Designing a minibinder against a PilZ domain-containing protein

The target is a PilZ domain-containing protein from a Nitrospirota bacterium.

Target sequence: MREELRSTSAEEEALMDLRKIPRIRVHFRSFFSTSHQDGEGAVTDLSTKGCKIVSDRLVQPNTELEVWFFLPDHDRPLKVQLAEVRWTWGRDFGLEFLTMRSEDRDRIGQVLQDQEIGPRV

Starting binder: EEEEEEEEERRRRRRRRLALFDEFVERLSRLTREFRRRNAGSGLSRREIQERAAEIRDDVLREYRRAVAQ

A model of the two together, with the target as the first chain:
């Protein structure tokens, strides 16, 4: 019986590593706010340009929001000042980061480095 | 015009919610920092410290939700 199959996805990712922004699997709590509602979720994928969130709150594509990540070893939450929902699938949705302070962008880079994300382009 | 009033009120409510949330973020940051400083050298493992910090986060978020729902 096949276990969880990163190996299959990893082979496809390996063929395209030079052209893709690194994305890592994470598990952080998050809070987000739209013009209509606030919500919480878990961040399950992260890159310097976006993330995937699992939440009980339904959102629609093209929704703009602010989002905070609660990183385990950090005292201050990381804030993305503006992000946009790019896709939804069930309880999952993907965000693209549009506006963020350079300090917070650097913090995301640090998180990715701590997971020893390999390739630099 | 009615739509303009409604939009402005919605924008004001969001600004108020975000300002309130920023206050709770500062509170969380302070409480977490104090907890880690107080427990430096206490013998707690990294995992135990992370679990306690998550409890602080959950308490602060709960207070935020309560404040917004008033």
């Amino acid at each position: 019986m096949r276990e969880e199959l990163r190996s299959t996805s990893a082979e496809e990712e390996a063929l395209m590593d030079l052209r893709k922004i690194p994305r890592i699997r994470v598990h952080f709590r998050s809070f987000f706010s739209t013009s209509h509602q606030d919500g919480e979720g878990a961040v399950t994928d992260l890159s310097t340009k976006g993330c995937k969130i699992v939440s009980d709150r339904l959102v629609q594509p093209n929704t703009e929001l602010e989002v905070w990540f609660f990183l385990p070893d950090h005292d201050r939450p990381l804030k993305v000042q503006l992000a946009e929902v790019r896709w939804t699938w069930g309880r999952d949705f993907g965000l693209e980061f549009l506006t963020m302070r350079s300090e917070d962008r650097d913090r995301i880079g640090q998180v990715l480095q701590d997971q020893e994300i390999g390739p630099r382009v | 015009e009615e739509e303009e009033e409604e939009e402005e009120e919605r924008r004001r409510r969001r600004r108020r919610r975000l300002a309130l949330f920023d206050e709770f973020v500062e509170r969380l940051s302070r409480l977490t920092r104090e907890f880690r400083r107080r427990n430096a050298g206490s013998g707690l493992s990294r995992r135990e410290i992370q679990e306690r910090a998550a409890e602080i986060r959950d308490d602060v978020l709960r207070e935020y939700r309560r404040a917004v729902a008033q």

Every structure and binding outcome here comes from prediction, and none has been measured.

Round 1. What does S29Q, in the binder's first helix, do to the starting design? Result: The variant is predicted to bind worse. Binder S29 rests against target R76, and with glutamine there the complex cannot be modelled with confidence. The longer side chain may need more room than this spot offers. The starting sequence remains the working design.

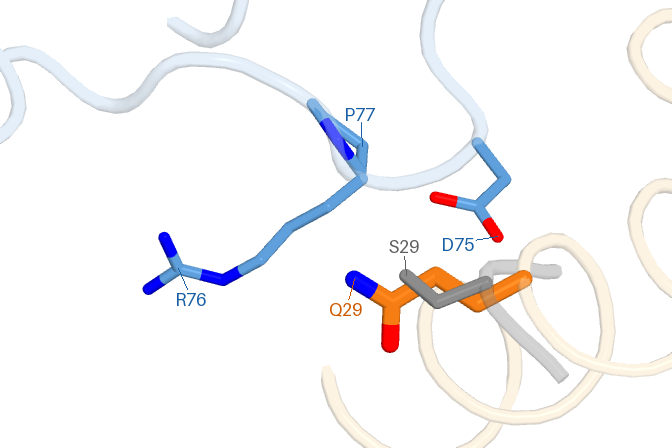
S29Q beside target D75, R76 and P77, with the old side chain in gray, the new one in orange and target residues in blue. These views use one predicted model apiece and draw its polar contacts as dashes; the discussion ignores those that don't recur across predictions.

Round 2. How does the binder fare with L61V, in its second helix? Result: It is far inferior by the score. Binder L61 lies against the ring of target F70, while the valine variant has no reliable pose. Valine is also hydrophobic, but it is shorter and less suited to a helix, and either difference could matter. The edit is dropped.

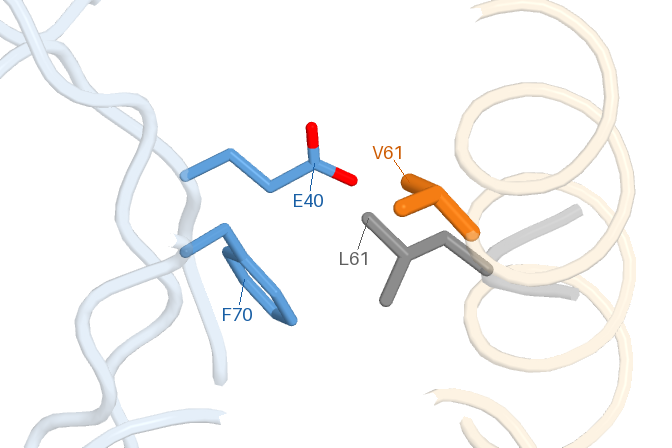
L61V near target E40 and F70, with the variant overlaid on the earlier pose.

Round 3. What follows from R57Q, in the binder's second helix? Result: The modelled interface improves. Binder R57 touches target F70 and R29, which puts like charges close together. Q57 keeps the F70 contact and forms a hydrogen bond to target R29, so the likely benefit is that repulsion gives way to a favorable polar pairing. Elsewhere, binder L61 now meets target R29, and binder R36 bonds to the backbone of target D73. R57Q enters the working design.

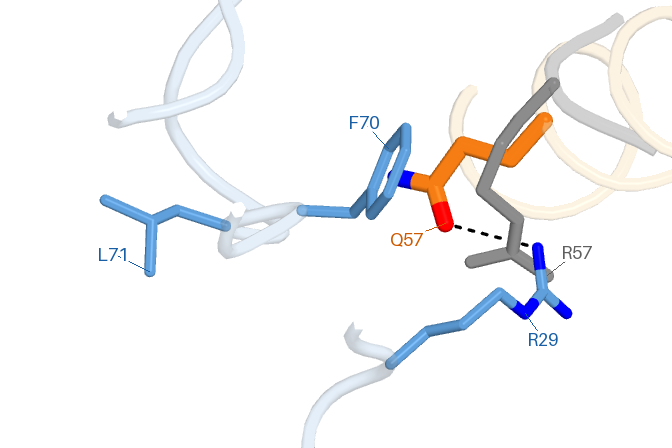
R57Q with target R29, F70 and L71.

Round 4. How does F21Y, in the binder's first helix, compare with the working design? Result: Predicted binding is much worse. Binder F21 nestles against target F31 and W68, an aromatic patch that suits a nonpolar ring. Tyrosine adds only a hydroxyl, yet no dependable complex emerges. That group may crowd the patch or be buried without a partner. F21 stays.

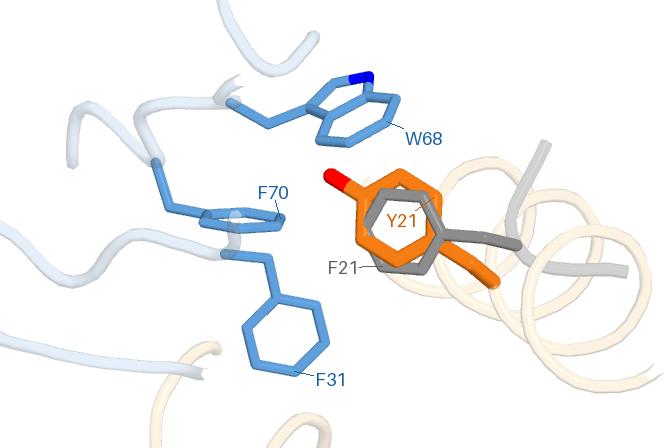
F21Y with target F31, W68 and F70.

Round 5. What happens with R14Y, in the binder's first helix? Result: The modelled interface deteriorates sharply. Binder R14 hydrogen-bonds to the backbone of target S33 and T34 and to the S33 side chain, while lying along T34 and S35. The tyrosine variant cannot be placed with confidence. Its long, rigid side chain may be unable to supply those bonds where the target strand runs into a loop. The edit is discarded.

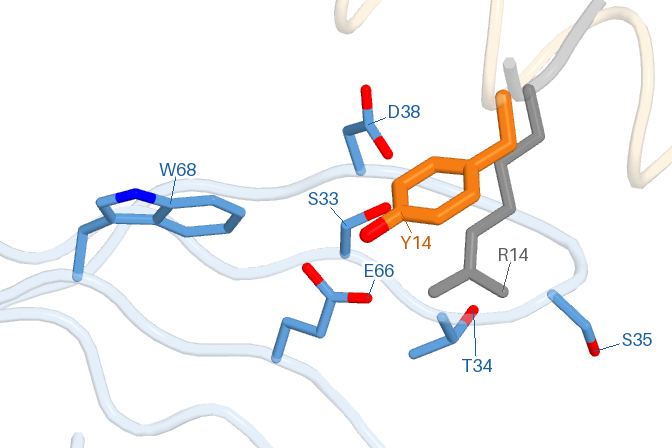
R14Y near target S33, T34, S35 and E66, with the variant overlaid on the earlier pose.

Round 6. What is the effect of D22E, in the binder's first helix? Result: The design is predicted to bind better. Binder D22 only grazes target W68, whereas E22 forms a salt bridge with target K79. Glutamate carries the same charge on a side chain one carbon longer, which appears to bring the lysine within reach. D22E is carried forward.

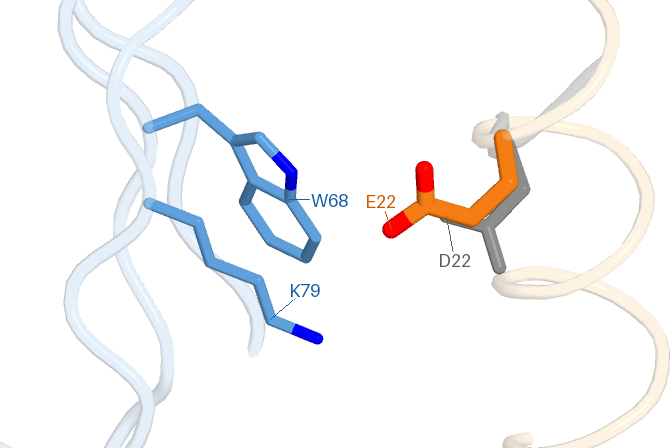
D22E with target W68 and K79.

Round 7. Where does F21H, in the binder's first helix, leave the design? Result: By the score, it is greatly inferior. Histidine puts a smaller, polar ring where phenylalanine meets target F31 and W68, and the pose becomes uncertain. Taken with F21Y, this suggests that the patch needs a wholly nonpolar ring, and that being aromatic is not enough. The working design is unchanged.

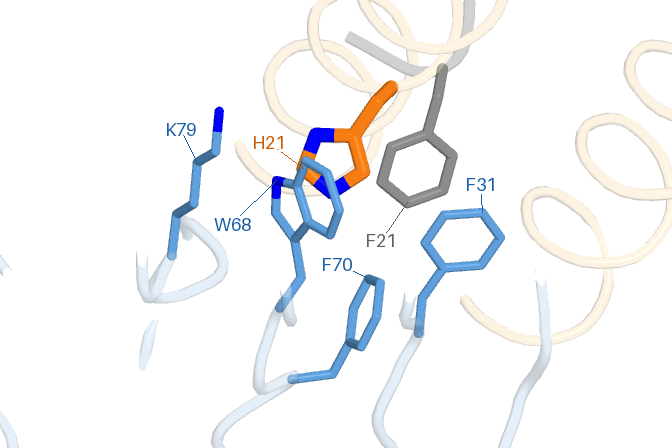
F21H near target F31, W68 and F70, with the variant overlaid on the earlier pose.

Round 8. How does the binder respond to R65Y, near the end of its second helix? Result: The variant is superior by the score. Binder R65 forms a salt bridge with target E40. Y65 replaces this with a hydrogen bond to the same residue and lays its ring against target F31 and E40. Tyrosine plausibly suits the spot because it serves both an acidic and an aromatic neighbor. Binder E22 also gains contact with target W68, and binder R33 a salt bridge with target D75. R65Y joins the working design.

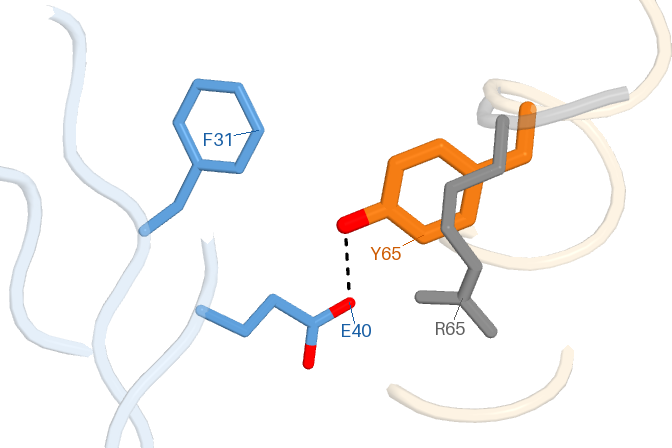
R65Y with target F31 and E40.

Round 9. What comes of R36M, late in the binder's first helix? Result: The variant is predicted to bind far worse. Binder R36 hydrogen-bonds to the backbone of target P72, D73 and H74 and forms a salt bridge with D75. Methionine is long and flexible too, but it has no charge and cannot donate these bonds. The model finds no convincing pose, which suggests that arginine's polar tip anchors the binder to this acidic loop. R36 is retained.

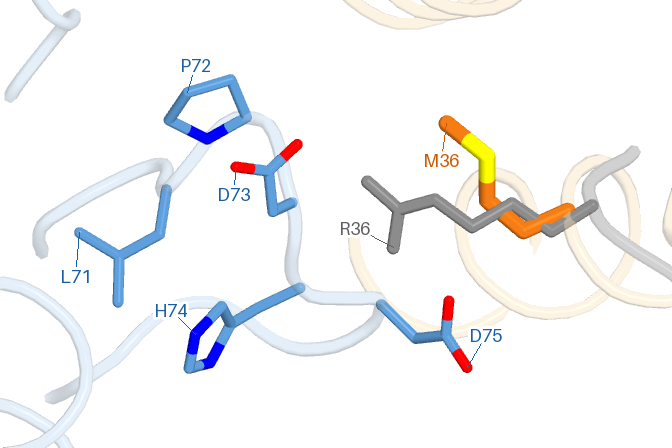
R36M near the target loop from P72 to D75, with the variant overlaid on the earlier pose.

Round 10. What does S29N, in the binder's first helix, do to the working design? Result: The modelled interface deteriorates badly. Binder N29 touches target R76 just as serine does, while binder E22 loses contact with target W68. These small differences do not explain so large a drop. Since glutamine also does worse here, the position may prefer a very small side chain. S29 stays.

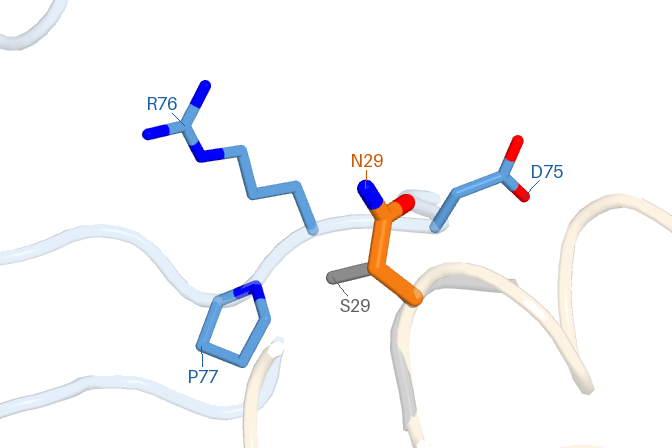
S29N with target D75, R76 and P77.

Round 11. How does R46F, at the start of the binder's second helix, turn out? Result: Binding is predicted to be much weaker. Binder R46 forms a salt bridge with target D73, which phenylalanine cannot do, and the variant has no trustworthy pose. A hydrophobic ring is probably a poor partner for this acidic loop. The edit is set aside.

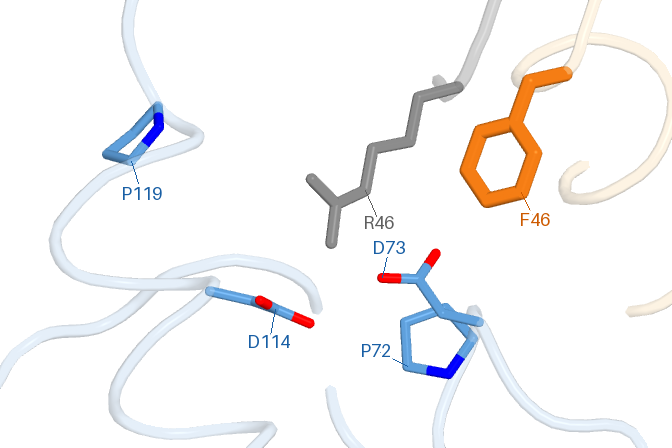
R46F with target P72, D73, D114 and P119.

Round 12. What is the outcome of L61K, in the binder's second helix? Result: The design is far inferior by the score. Binder L61 now rests on target R29, whereas K61 lies against target F31 and E40 and forms a salt bridge with E40. Binder R17 and F21 gain contacts, but binder R14 loses its hydrogen bonds to the backbone of target S33 and T34. The new salt bridge seems not to make up for a disturbed grip on that segment. L61 is kept.

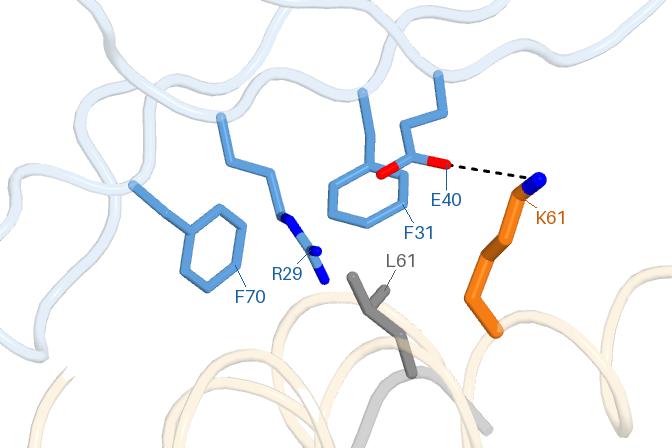
L61K with target R29, F31, E40 and F70.

Round 13. How does the design fare with L61R, at the same binder position? Result: It is predicted to bind far worse. Leucine's contact with target R29 gives way to a complex that cannot be modelled reliably. Arginine could repel target R29 or simply fit poorly, but without a dependable pose neither explanation can be checked. The working design stands.

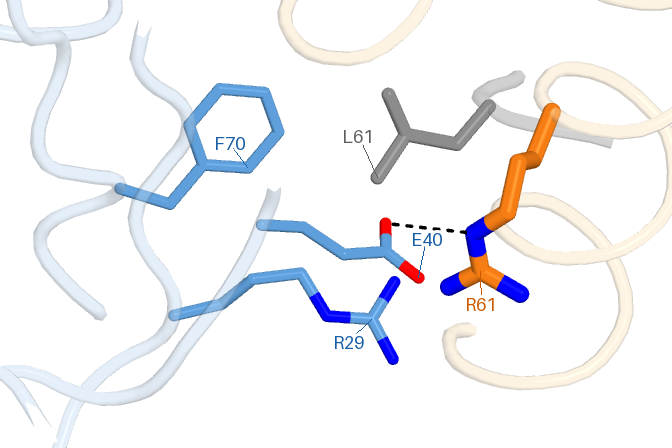
L61R with target R29, E40 and F70.

Round 14. What follows from L61Y, again in the binder's second helix? Result: The modelled interface deteriorates greatly. Y61 leans on target F31 and E40 instead of R29, and the binder shifts. Binder R17 picks up contacts with target S35, Q37 and D38, but other binder residues let go: R14 of the target S33 backbone, E22 of target K79 and V25 of target P77. With valine, lysine and arginine also doing poorly, leucine's particular size and shape seem to help seat the binder. The edit is dropped.

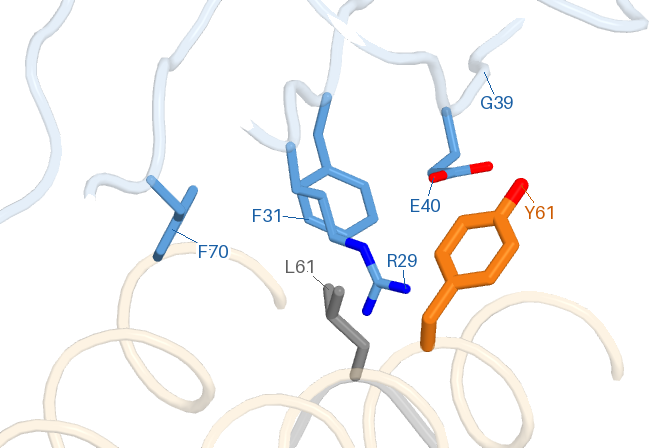
L61Y with target R29, F31, E40 and F70.

Round 15. What happens with R14H, in the binder's first helix? Result: Predicted binding is better. H14 preserves arginine's hydrogen bonds to target S33 and T34 and its contact with T34 and S35. It also presses against S33, and a hydrogen bond to target E66 replaces arginine's salt bridge there. Binder R10 now touches target S35 and binder R17 bonds to target S33 and S35, although the links from binder E22 to target W68 and from binder R33 to target D75 lapse or loosen. Unlike tyrosine, histidine offers a compact ring with polar nitrogens, which apparently fits this bonding network. R14H becomes part of the working design.

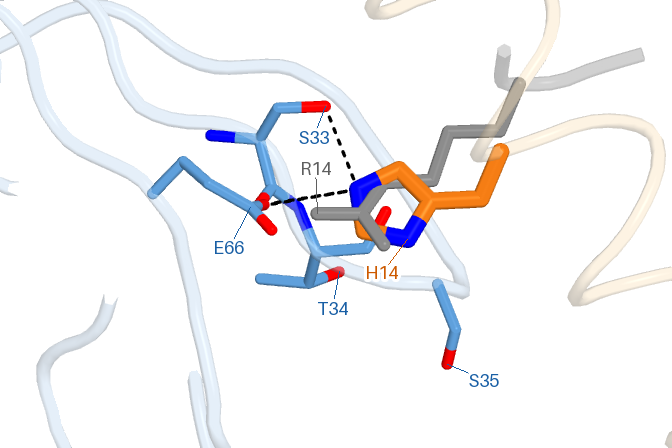
R14H with target S33, T34, S35 and E66.

Round 16. What is the effect of L18N, in the binder's first helix? Result: By the score, the variant is markedly inferior. Binder L18 sits against target E66 and W68, and with asparagine the binder's placement is uncertain. A shorter, polar side chain probably covers the tryptophan poorly, and asparagine is also less favorable in a helix. L18 remains.

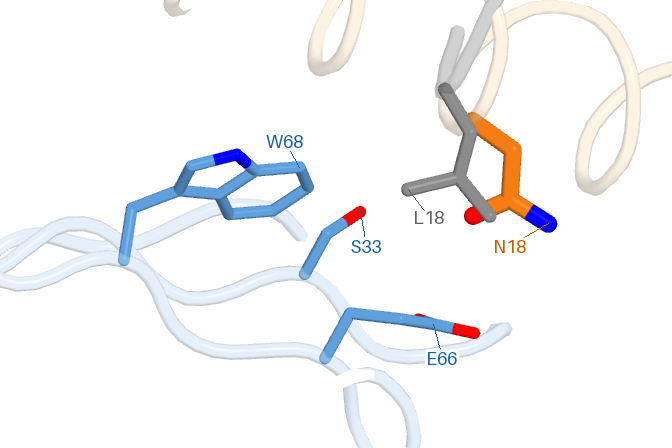
L18N near target S33, E66 and W68, with the variant overlaid on the earlier pose.

Round 17. How does Y65I, in the binder's second helix, compare with the working design? Result: The design is predicted to bind much worse. I65 still touches target F31 and E40 but cannot make tyrosine's hydrogen bond to E40. Elsewhere, binder F21 and L61 gain contact with target F70 and binder S29 bonds to the backbone of target D75, while binder L28, S29 and R36 lose contacts with target P77, R76 and D73, respectively. Arginine and tyrosine both offer target E40 a polar partner, so packing alone seems insufficient here. Y65 is kept.

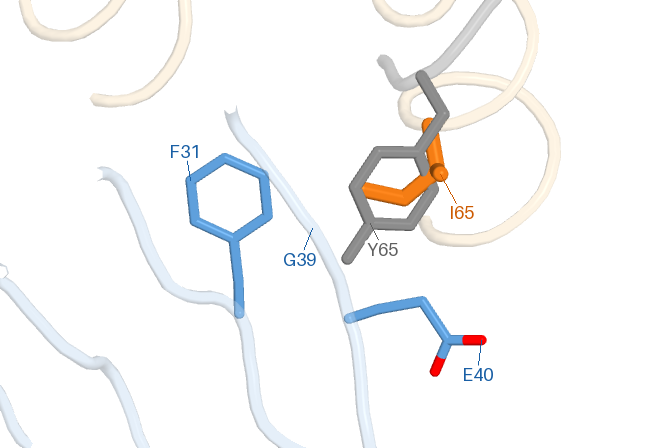
Y65I near target F31, G39 and E40, with the earlier binder overlaid on the new pose.

Round 18. What comes of R17Q, in the binder's first helix? Result: The modelled interface deteriorates steeply. Binder R17 forms a salt bridge with target D38 and hydrogen-bonds to S33 and the backbone of T34 and S35. Q17 makes no lasting contact with the target, and binder H14 loses its bond to target E66. Glutamine probably lacks the reach and charge to hold this loop. R17 stays.

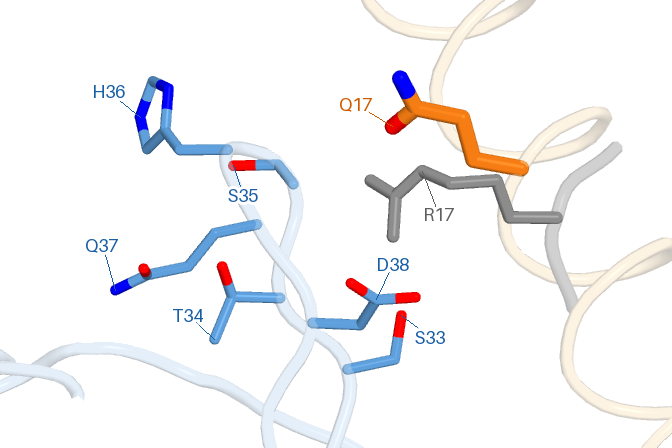
R17Q with the target segment from S33 to D38.

The best design overall is the one from round 15. It carries R14H, D22E, R57Q and R65Y, has a confidently modelled interface and is predicted to bind far better than the starting binder.

Final binder: EEEEEEEEERRRRHRRRLALFEEFVERLSRLTREFRRRNAGSGLSRREIQERAAEIQDDVLREYYRAVAQ

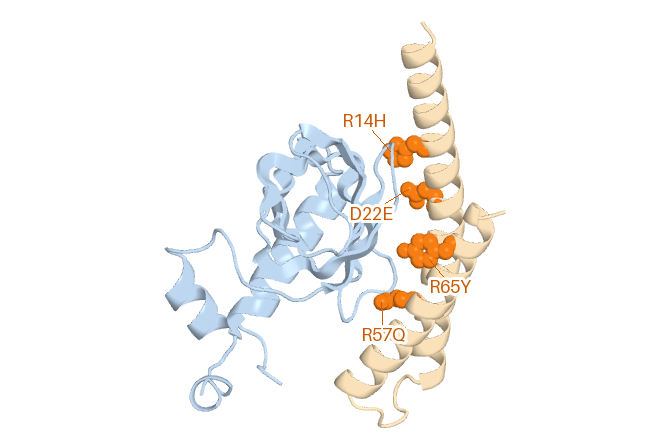
The whole final complex, with the target in pale blue, the binder in pale orange and side chains that differ from the start as orange spheres.

For this target, the predictions favor a nonpolar center with well-matched polar contacts around it. At the center, binder F21 covers target F31 and W68, and binder L18 also lies on W68. Polar replacements fare poorly at both positions. Binder V25 and L28 extend the nonpolar surface toward target P77 and F70, though neither was varied. Leucine is preferred at binder position 61, even though it has no steady target contact in the final model.

Around that center, the target segment from S33 to D38 favors a compact hydrogen-bonding histidine at binder position 14 and arginine at 17. The acidic loop holding target D73 and D75 favors arginines at binder positions 36 and 46. Target K79 suits a glutamate at binder position 22, target R29 a neutral glutamine at 57, and target F31 and E40 a tyrosine at 65.

The predictions argue against a positive charge at binder position 57, the larger amides at 29, tyrosine at 14, and shorter, bulkier or charged substitutes at 61. They also disfavor giving up the charge at binder position 17, 36 or 46, or leaving target E40 without a polar partner.